# Changing a minibinder at the strand edge of an esterase

The binder covered a patch on an esterase from Betaproteobacteria, made up of an exposed strand edge and the helices on either side. Nonpolar side chains lay between the strand and one helix, with charged residues around the rim.

Target sequence: MKPTTVVYLHGFRSSPQSSKAVMVCADLEQFGITARCPQLDIAPKVAMAQAQEEIDTALARGDRIRLIGSSLGGFFASALMERHPQAAEFKAALLNPAPWPARDLQDHVGELPAWHTNEVLHFRAEYLNDLKALEVGISLPQRYLLVAAKGDELLDWREMVARYPGAQQLVLEGSDHSISDFDRHWPVVRKFLLS

Starting binder, 84 residues: SILDELSAEELEAIYLSFKEFTDLVADEEIAPDVRITMPLPPDDLDSYIYLNSDGEVILRDGDDYYKLTYEDGEFSQEPYDPNQ

Predicted starting complex, target first:
Amino acid sequence: MKPTTVVYLHGFRSSPQSSKAVMVCADLEQFGITARCPQLDIAPKVAMAQAQEEIDTALARGDRIRLIGSSLGGFFASALMERHPQAAEFKAALLNPAPWPARDLQDHVGELPAWHTNEVLHFRAEYLNDLKALEVGISLPQRYLLVAAKGDELLDWREMVARYPGAQQLVLEGSDHSISDFDRHWPVVRKFLLS
Amino acid sequence: SILDELSAEELEAIYLSFKEFTDLVADEEIAPDVRITMPLPPDDLDSYIYLNSDGEVILRDGDDYYKLTYEDGEFSQEPYDPNQ
């Protein structure tokens, strides 16, 4: 098997310390798979550049690329999959991906607490335009696995499904936005990514 | 209707792609509250392929359901009762 790097893209106000990110990265390292979980900046252009750098560094050493994106990180992963010149060879798993973050984050402009630290994040109005510019329709949908929870209390799973036509999907009949039961589903997601 | 949007050859290719995924994960424990699906045009919520509890591949096309099979190079579909 070609060496593989998995890049985990966390969600809005989140960090590499999220329980899903920690579990995923620890598990991948036990399989001898390089796992990268950069601390994404609150500015979308910076977050995208950070993710791009992780991808390009891994490609430079000959690794194949796999993406995992949670919530806003799923939106970023989709944008990378459709914009990166080598992305026809990538696969992405999207965990409750944000379908319309430019719409949904309008009321979050201002100072926001980070979920895993005491830091204050500054979400600026111009970031909404940057998010709008990153909206993509998908191509080659077999490269994507959507995990969508009907129990998501923050986002509408129907809007997630509609953004990824033709992709295989795991539709969770309950669960929640964080997918607090994600350890039950990770083996399927891992198998898809490593295939 | 999916059958109005897709040729028989296109539906076969979609079936084979979906089957490749379900075969890949067949040895994993999949919780009973998880549905494995592939949404299709024209209506992603009413037009999709899914795996039923017996491991059969089912096409939903609005209110109509079909069991899809591929054996010995032959792709076929037959009416399916989702309430059985």

All structures and effects described here came from computation, not from experiment.

In the starting model, binder residues Asp33 to Pro39 ran alongside target residues Gly166 to Glu173, joined by backbone hydrogen bonds. The binder's first helix and the following loop lay over target Leu170, Val188, Lys191 and Phe192. Each trial changed the binder and was compared with the incumbent, the best design up to that point.

## Trial 1: valine 25 to isoleucine

Changing valine 25 to isoleucine was predicted to improve binding. Both side chains, in the binder's first helix, rested on target Val188, and the extra carbon may have filled that nonpolar contact better. Binder Arg35 also gained contact with target Glu173. The variant became the incumbent.

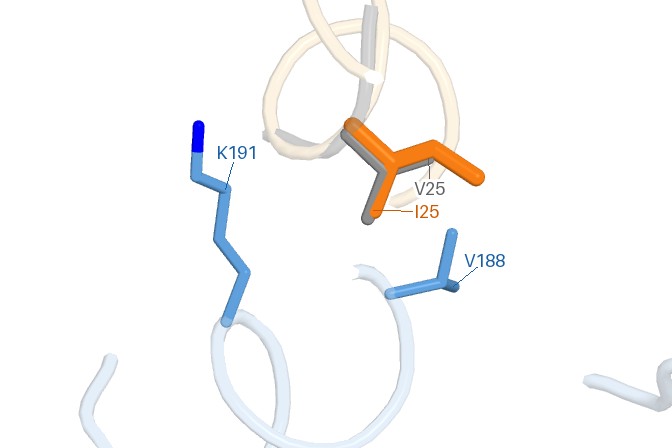
Valine 25 to isoleucine near target Val188 and Lys191, with the old side chain gray, the new one orange and target residues blue. The close-ups each come from a single predicted structure, whose polar contacts are dashed; the discussion ignores those that don't recur across predictions.

## Trial 2: glutamate 29 to alanine and isoleucine 30 to methionine

Together, these loop changes were predicted to impair binding. Position 29 made no consistent target contact in either form. Binder Ile30 had only grazed target Val188, whereas methionine lay against it, so the added contact did not explain the decline. Neither change was kept.

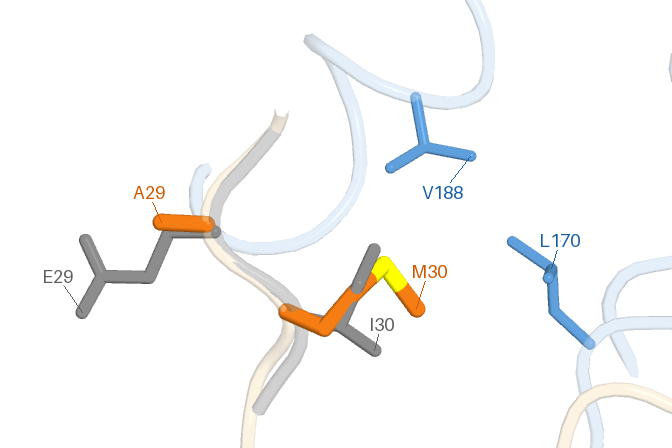
Isoleucine 30 to methionine and glutamate 29 to alanine, with target Leu170 and Val188.

## Trial 3: isoleucine 36 to valine and proline 39 to leucine

This pair in the binder's first strand was predicted to improve binding. Ile36 had brushed target Gln169 and Leu170, while the smaller valine settled against Leu170. Leu39 kept proline's contact with target Val161 and its backbone hydrogen bond to Gly166, but lost Gln169.

Binder Thr37 and Pro42 gained contacts with target Gln169 and Pro165, respectively, while binder Phe21 lost target Leu170 and binder Arg35 lost target Glu173. The strand may have seated better overall, though neither change could be credited alone. Both were carried forward.

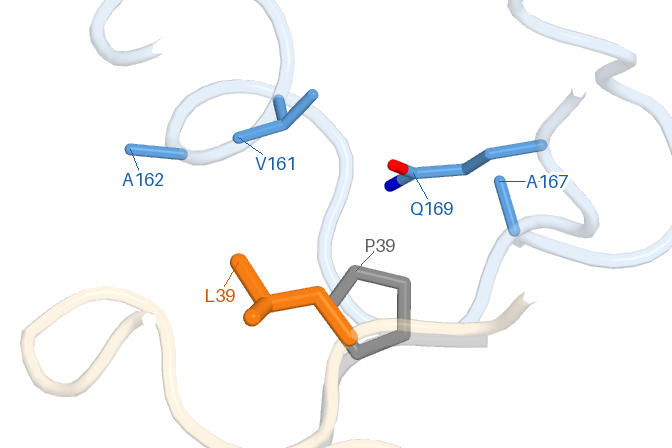
Proline 39 to leucine, with target Val161, Ala162, Ala167 and Gln169.

## Trial 4: alanine 31 to tyrosine and valine 36 to threonine

These changes were predicted to impair binding severely, and the variant could not be placed reliably on the target. Binder Ala31 had sat in a loop just within reach of target Arg184, and binder Val36 against target Leu170. Tyrosine may have crowded the loop, or threonine's hydroxyl may have suited its nonpolar neighbor poorly. The incumbent stayed.

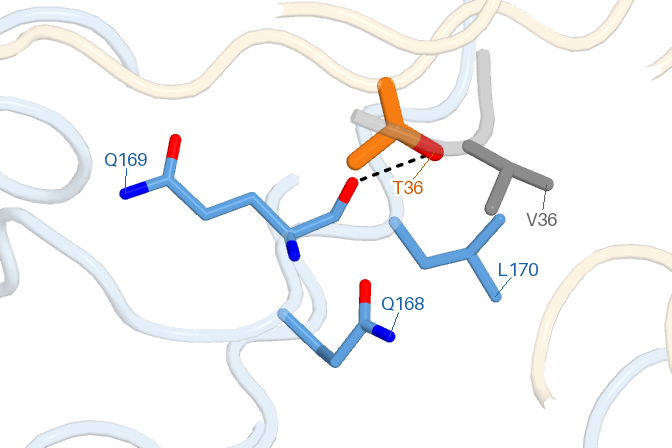
Valine 36 to threonine, with target Gln168, Gln169 and Leu170.

## Trial 5: aspartate 33 to glutamate and threonine 37 to isoleucine

Predicted binding was impaired by this pair, and it was dropped. Like aspartate, binder Glu33 made a backbone hydrogen bond to target Glu173 and a salt bridge to Arg184. Binder Ile37 kept threonine's backbone bond to target Gln169 and its contacts with Gln169 and Val171. Elsewhere, binder Phe21 and Arg35 recovered their lost partners, while Pro42 left target Pro165. These contacts offered no clear explanation.

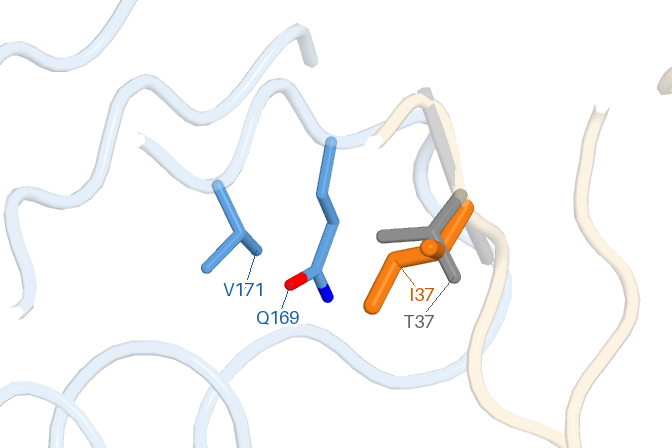
Threonine 37 to isoleucine, with target Gln169 and Val171.

## Trial 6: leucine 24 to glutamate

Glutamate in place of leucine 24 was predicted to impair binding. From the binder's first helix, leucine had lain against target Lys191 and Ser195. Glutamate touched and hydrogen-bonded to Ser195 but lost Lys191, forming no salt bridge with it. Nonpolar cover for the lysine's carbon chain was probably worth more than the new polar bond. Leucine was retained.

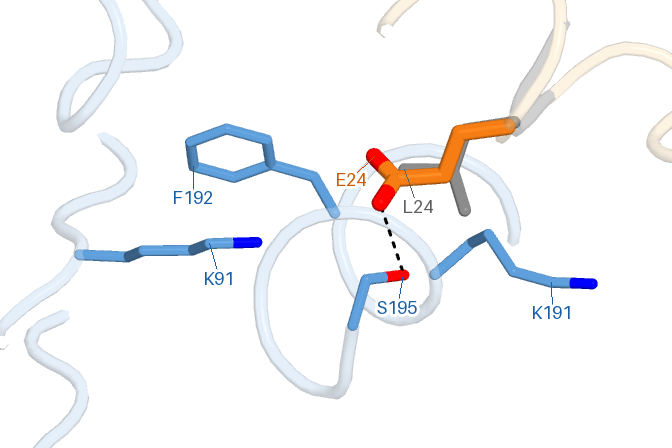
Leucine 24 to glutamate, with target Lys91, Lys191, Phe192 and Ser195.

## Trial 7: glutamate 28 to aspartate and arginine 35 to lysine

Although both changes preserved charge, they were predicted to impair binding. In the binder's loop, Glu28 had stretched across target Pro187, Val188 and Lys191. The shorter aspartate kept Val188 and the salt bridge to Lys191 but lost the other packing, and binder Asp27 lost its own bridge to that lysine. Binder Lys35 kept the backbone bond to target Val171, touched Glu173 and avoided arginine's closeness to the like-charged Lys150. The shortened acid seemed the likelier cause, and the pair was discarded.

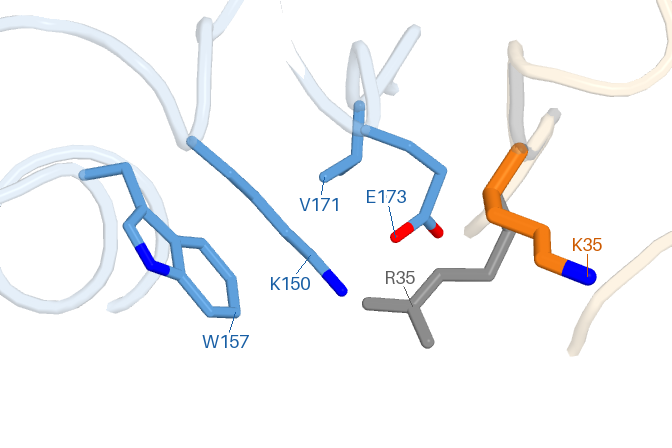
Arginine 35 to lysine, with target Lys150, Trp157, Val171 and Glu173.

## Trial 8: phenylalanine 21 to serine and glutamate 28 to tyrosine

A large impairment of binding was predicted for this pair, which yielded no dependable bound structure. Binder Phe21 had reached from the first helix to target Leu145, Gln168 and Phe192, a patch too broad for serine to cover. Tyrosine at 28 also removed a charge that had paired with target Lys191. Either loss could have mattered, and the incumbent stood.

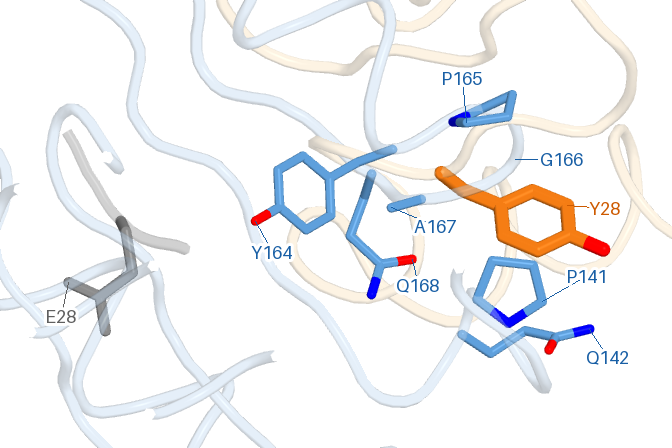
Glutamate 28 to tyrosine, with the variant laid onto the earlier design's pose and target Gln142, Tyr164, Pro165 and Gln168 among the residues drawn.

## Trial 9: isoleucine 14 to phenylalanine and threonine 37 to valine

These changes were predicted to improve binding. Ile14, in the binder's first helix, had made no lasting target contact, but phenylalanine reached target Gly166, whose lack of a side chain leaves backbone open to a flat ring. Binder Val37 kept the backbone bond and packing with target Gln169 while losing Val171.

Binder Phe21 regained target Leu170 and binder Arg35 touched target Glu173, although binder Asp33 came near the like-charged target Asp181. The new ring contact was a plausible benefit, but it was not tested alone. Both changes entered the incumbent.

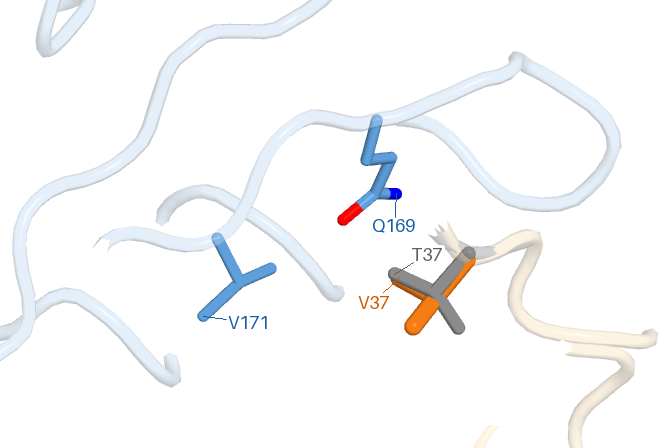
Threonine 37 to valine, with target Gln169 and Val171.

## Trial 10: tyrosine 15 to phenylalanine

Removing the hydroxyl of tyrosine 15 was predicted to leave binding essentially unchanged. Neither ring at this binder helix position engaged the target consistently, so there was apparently little to gain or lose. Tyrosine stayed.

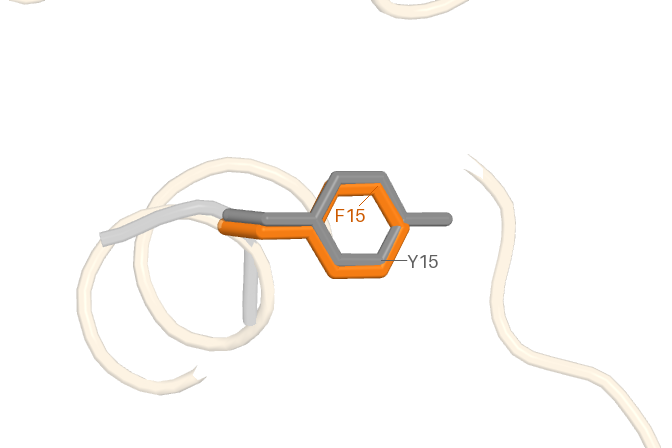
Tyrosine 15 to phenylalanine, with no target residue close enough to draw.

## Trial 11: arginine 35 to proline

Proline in place of arginine 35 was predicted to impair binding greatly. A backbone hydrogen bond to target Val171 survived, but arginine's packing and salt bridge with Glu173 disappeared. Binder Asp33 also lost its backbone bond to that glutamate, and binder Phe21 lost target Leu170. Proline has a constrained backbone and no amide hydrogen, so it probably disturbed the strand pairing. New hydrogen bonds from binder Ser17 to target Gln168 did not compensate, and the change was dropped.

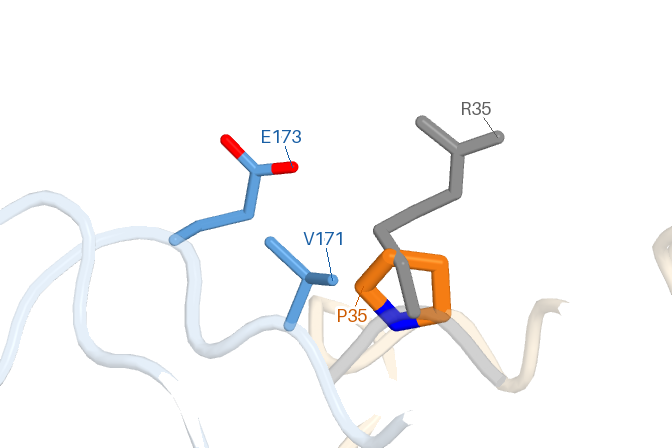
Arginine 35 to proline, with target Val171 and Glu173.

## Trial 12: tyrosine 15 to phenylalanine and phenylalanine 75 to leucine

Predicted binding stayed about the same with this pair. Position 15 in the binder's first helix and position 75 in its fifth strand lacked regular target contacts both before and after. Neither change was adopted.

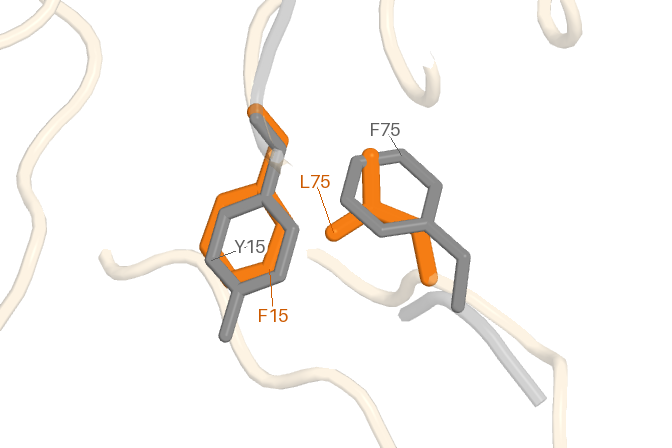
Tyrosine 15 to phenylalanine and phenylalanine 75 to leucine, with no target residue near enough to show.

## Trial 13: threonine 22 to valine and phenylalanine 75 to leucine

No appreciable effect on binding was predicted for these changes. Although position 22 adjoined binder Phe21, neither threonine nor valine there held a target contact, and position 75 again made none. The incumbent remained.

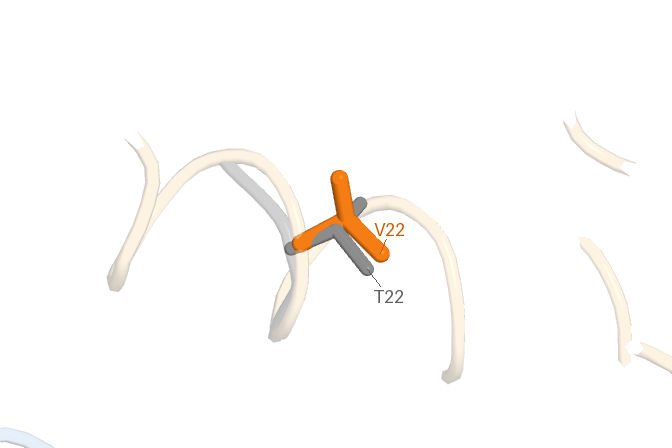
Threonine 22 to valine, with no target residue in drawing range.

## Trial 14: threonine 22 to valine

On its own, threonine 22 to valine was predicted to make little difference to binding. Exchanging a hydroxyl for a methyl group created no steady interaction with the target, consistent with a position outside the interface. Threonine was kept.

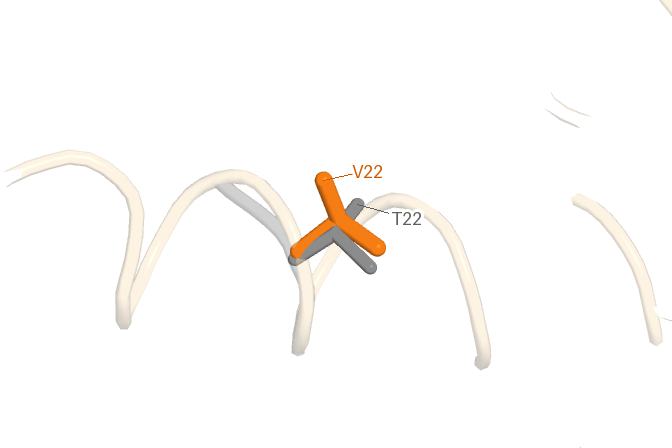
Threonine 22 to valine, with no target residue close enough to appear.

## Trial 15: phenylalanine 21 to tryptophan

Enlarging phenylalanine 21 to tryptophan was predicted to impair binding. Phenylalanine had touched target Leu145, Gln168, Leu170 and Phe192, and tryptophan kept all but Phe192. Binder Met38 also lost target Ala167. The larger ring system probably fitted this patch less closely, and it was not carried forward.

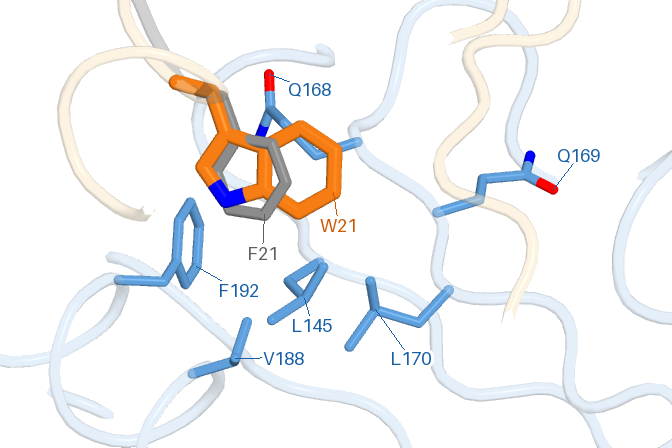
Phenylalanine 21 to tryptophan, with target Leu145, Gln168, Leu170, Val188 and Phe192.

## Trial 16: valine 34 to tyrosine

For valine 34 to tyrosine, the prediction was a marked impairment of binding. From the binder's first strand, valine had nestled against target Leu170 and Leu172. Tyrosine kept Leu172 but exchanged Leu170 for His185, and binder Arg35 lost packing against target Glu173. The ring seemed too bulky for a site suited to a compact nonpolar group. Binder Ser17 again bonded to target Gln168 without offsetting the loss, so valine stayed.

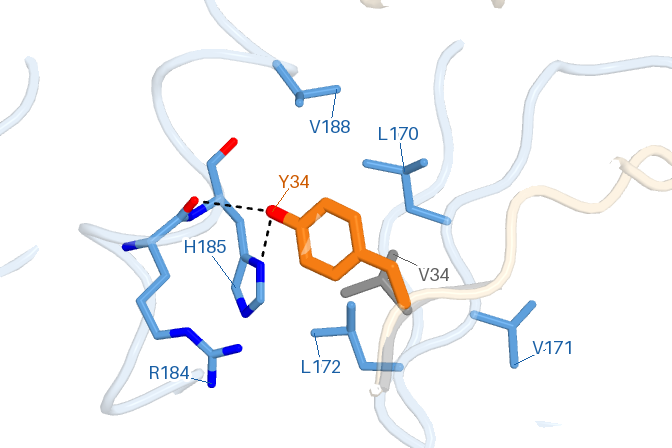
Valine 34 to tyrosine, with target Leu170, Leu172, Arg184, His185 and Val188.

## Trial 17: phenylalanine 21 to threonine and methionine 38 to arginine

This pair was predicted to impair binding sharply and left the binder's placement uncertain. Threonine removed the ring that had covered target Leu145, Leu170 and Phe192, while arginine put a charge where binder Met38 had lain against target Gly166 and Ala167. As in trial 8, a small polar residue at 21 accompanied a large decline, but a second change prevented assigning the cause. Both were rejected.

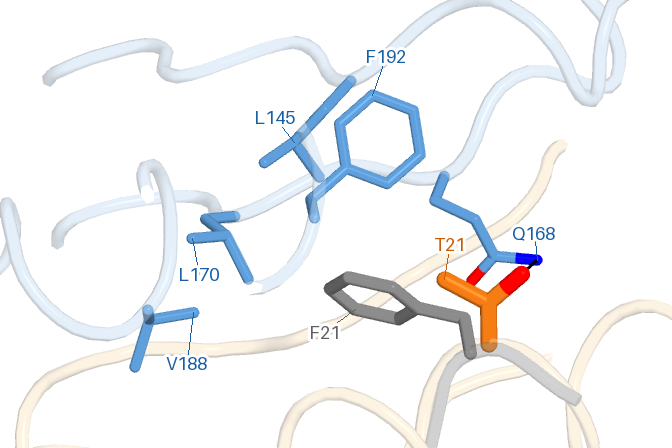
Phenylalanine 21 to threonine, with target Leu145, Gln168, Leu170, Val188 and Phe192.

## Trial 18: arginine 35 to lysine

Alone, arginine 35 to lysine was predicted to leave binding much as it was. Lysine kept the backbone bond to target Val171 and the packing against Glu173, but not the salt bridge. That bridge therefore seemed dispensable, pointing to backbone disruption as proline's main cost in trial 11. The result also implicated glutamate 28 to aspartate in trial 7, although the incumbent had since changed. Arginine was retained.

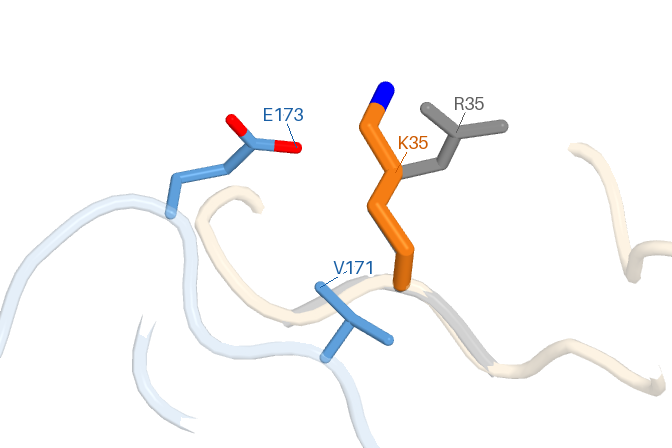
Arginine 35 to lysine, with target Val171 and Glu173.

## The resulting design

The best design was the incumbent from trial 9. It carried isoleucine 14 to phenylalanine, valine 25 to isoleucine, isoleucine 36 to valine, threonine 37 to valine and proline 39 to leucine. Its interface was modelled with confidence, and it was predicted to bind far better than the start.

Final binder sequence: SILDELSAEELEAFYLSFKEFTDLIADEEIAPDVRVVMLLPPDDLDSYIYLNSDGEVILRDGDDYYKLTYEDGEFSQEPYDPNQ

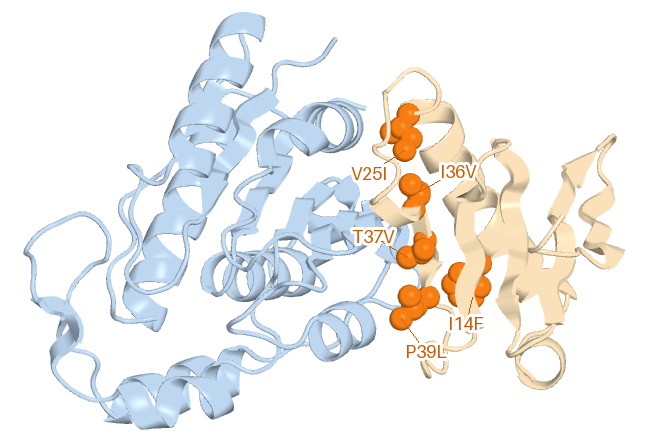
The whole final complex, with the target pale blue, the binder pale orange and side chains that differ from the start as orange spheres.

## What this target wants from a binder

The predictions favored an undistorted binder strand, with positions 33, 35, 37 and 39 bonded to the backbone of target Glu173, Val171, Gln169 and Gly166. Compact valines at 34 and 36 suited target Leu170, and arginine or lysine served at 35. Val36, Val37, Leu39 and Phe14 were supported only as members of paired changes.

On the binder's helix, the models favored phenylalanine at 21 over the target's Leu145, Leu170 and Phe192 patch, leucine at 24 against target Lys191, and isoleucine at 25 against target Val188. Acidic binder residues met the charged rim, with Asp27 and the longer Glu28 at target Lys191, and Asp33 at target Arg184. The changes tried at 15, 22 and 75 mattered little.

The predictions argued most strongly against proline at 35 and tyrosine at 34, and also against tryptophan at 21 and glutamate at 24. With less certainty, because other changes accompanied them, they disfavored small polar residues at 21 or 36 and a shortened or missing acid at 28.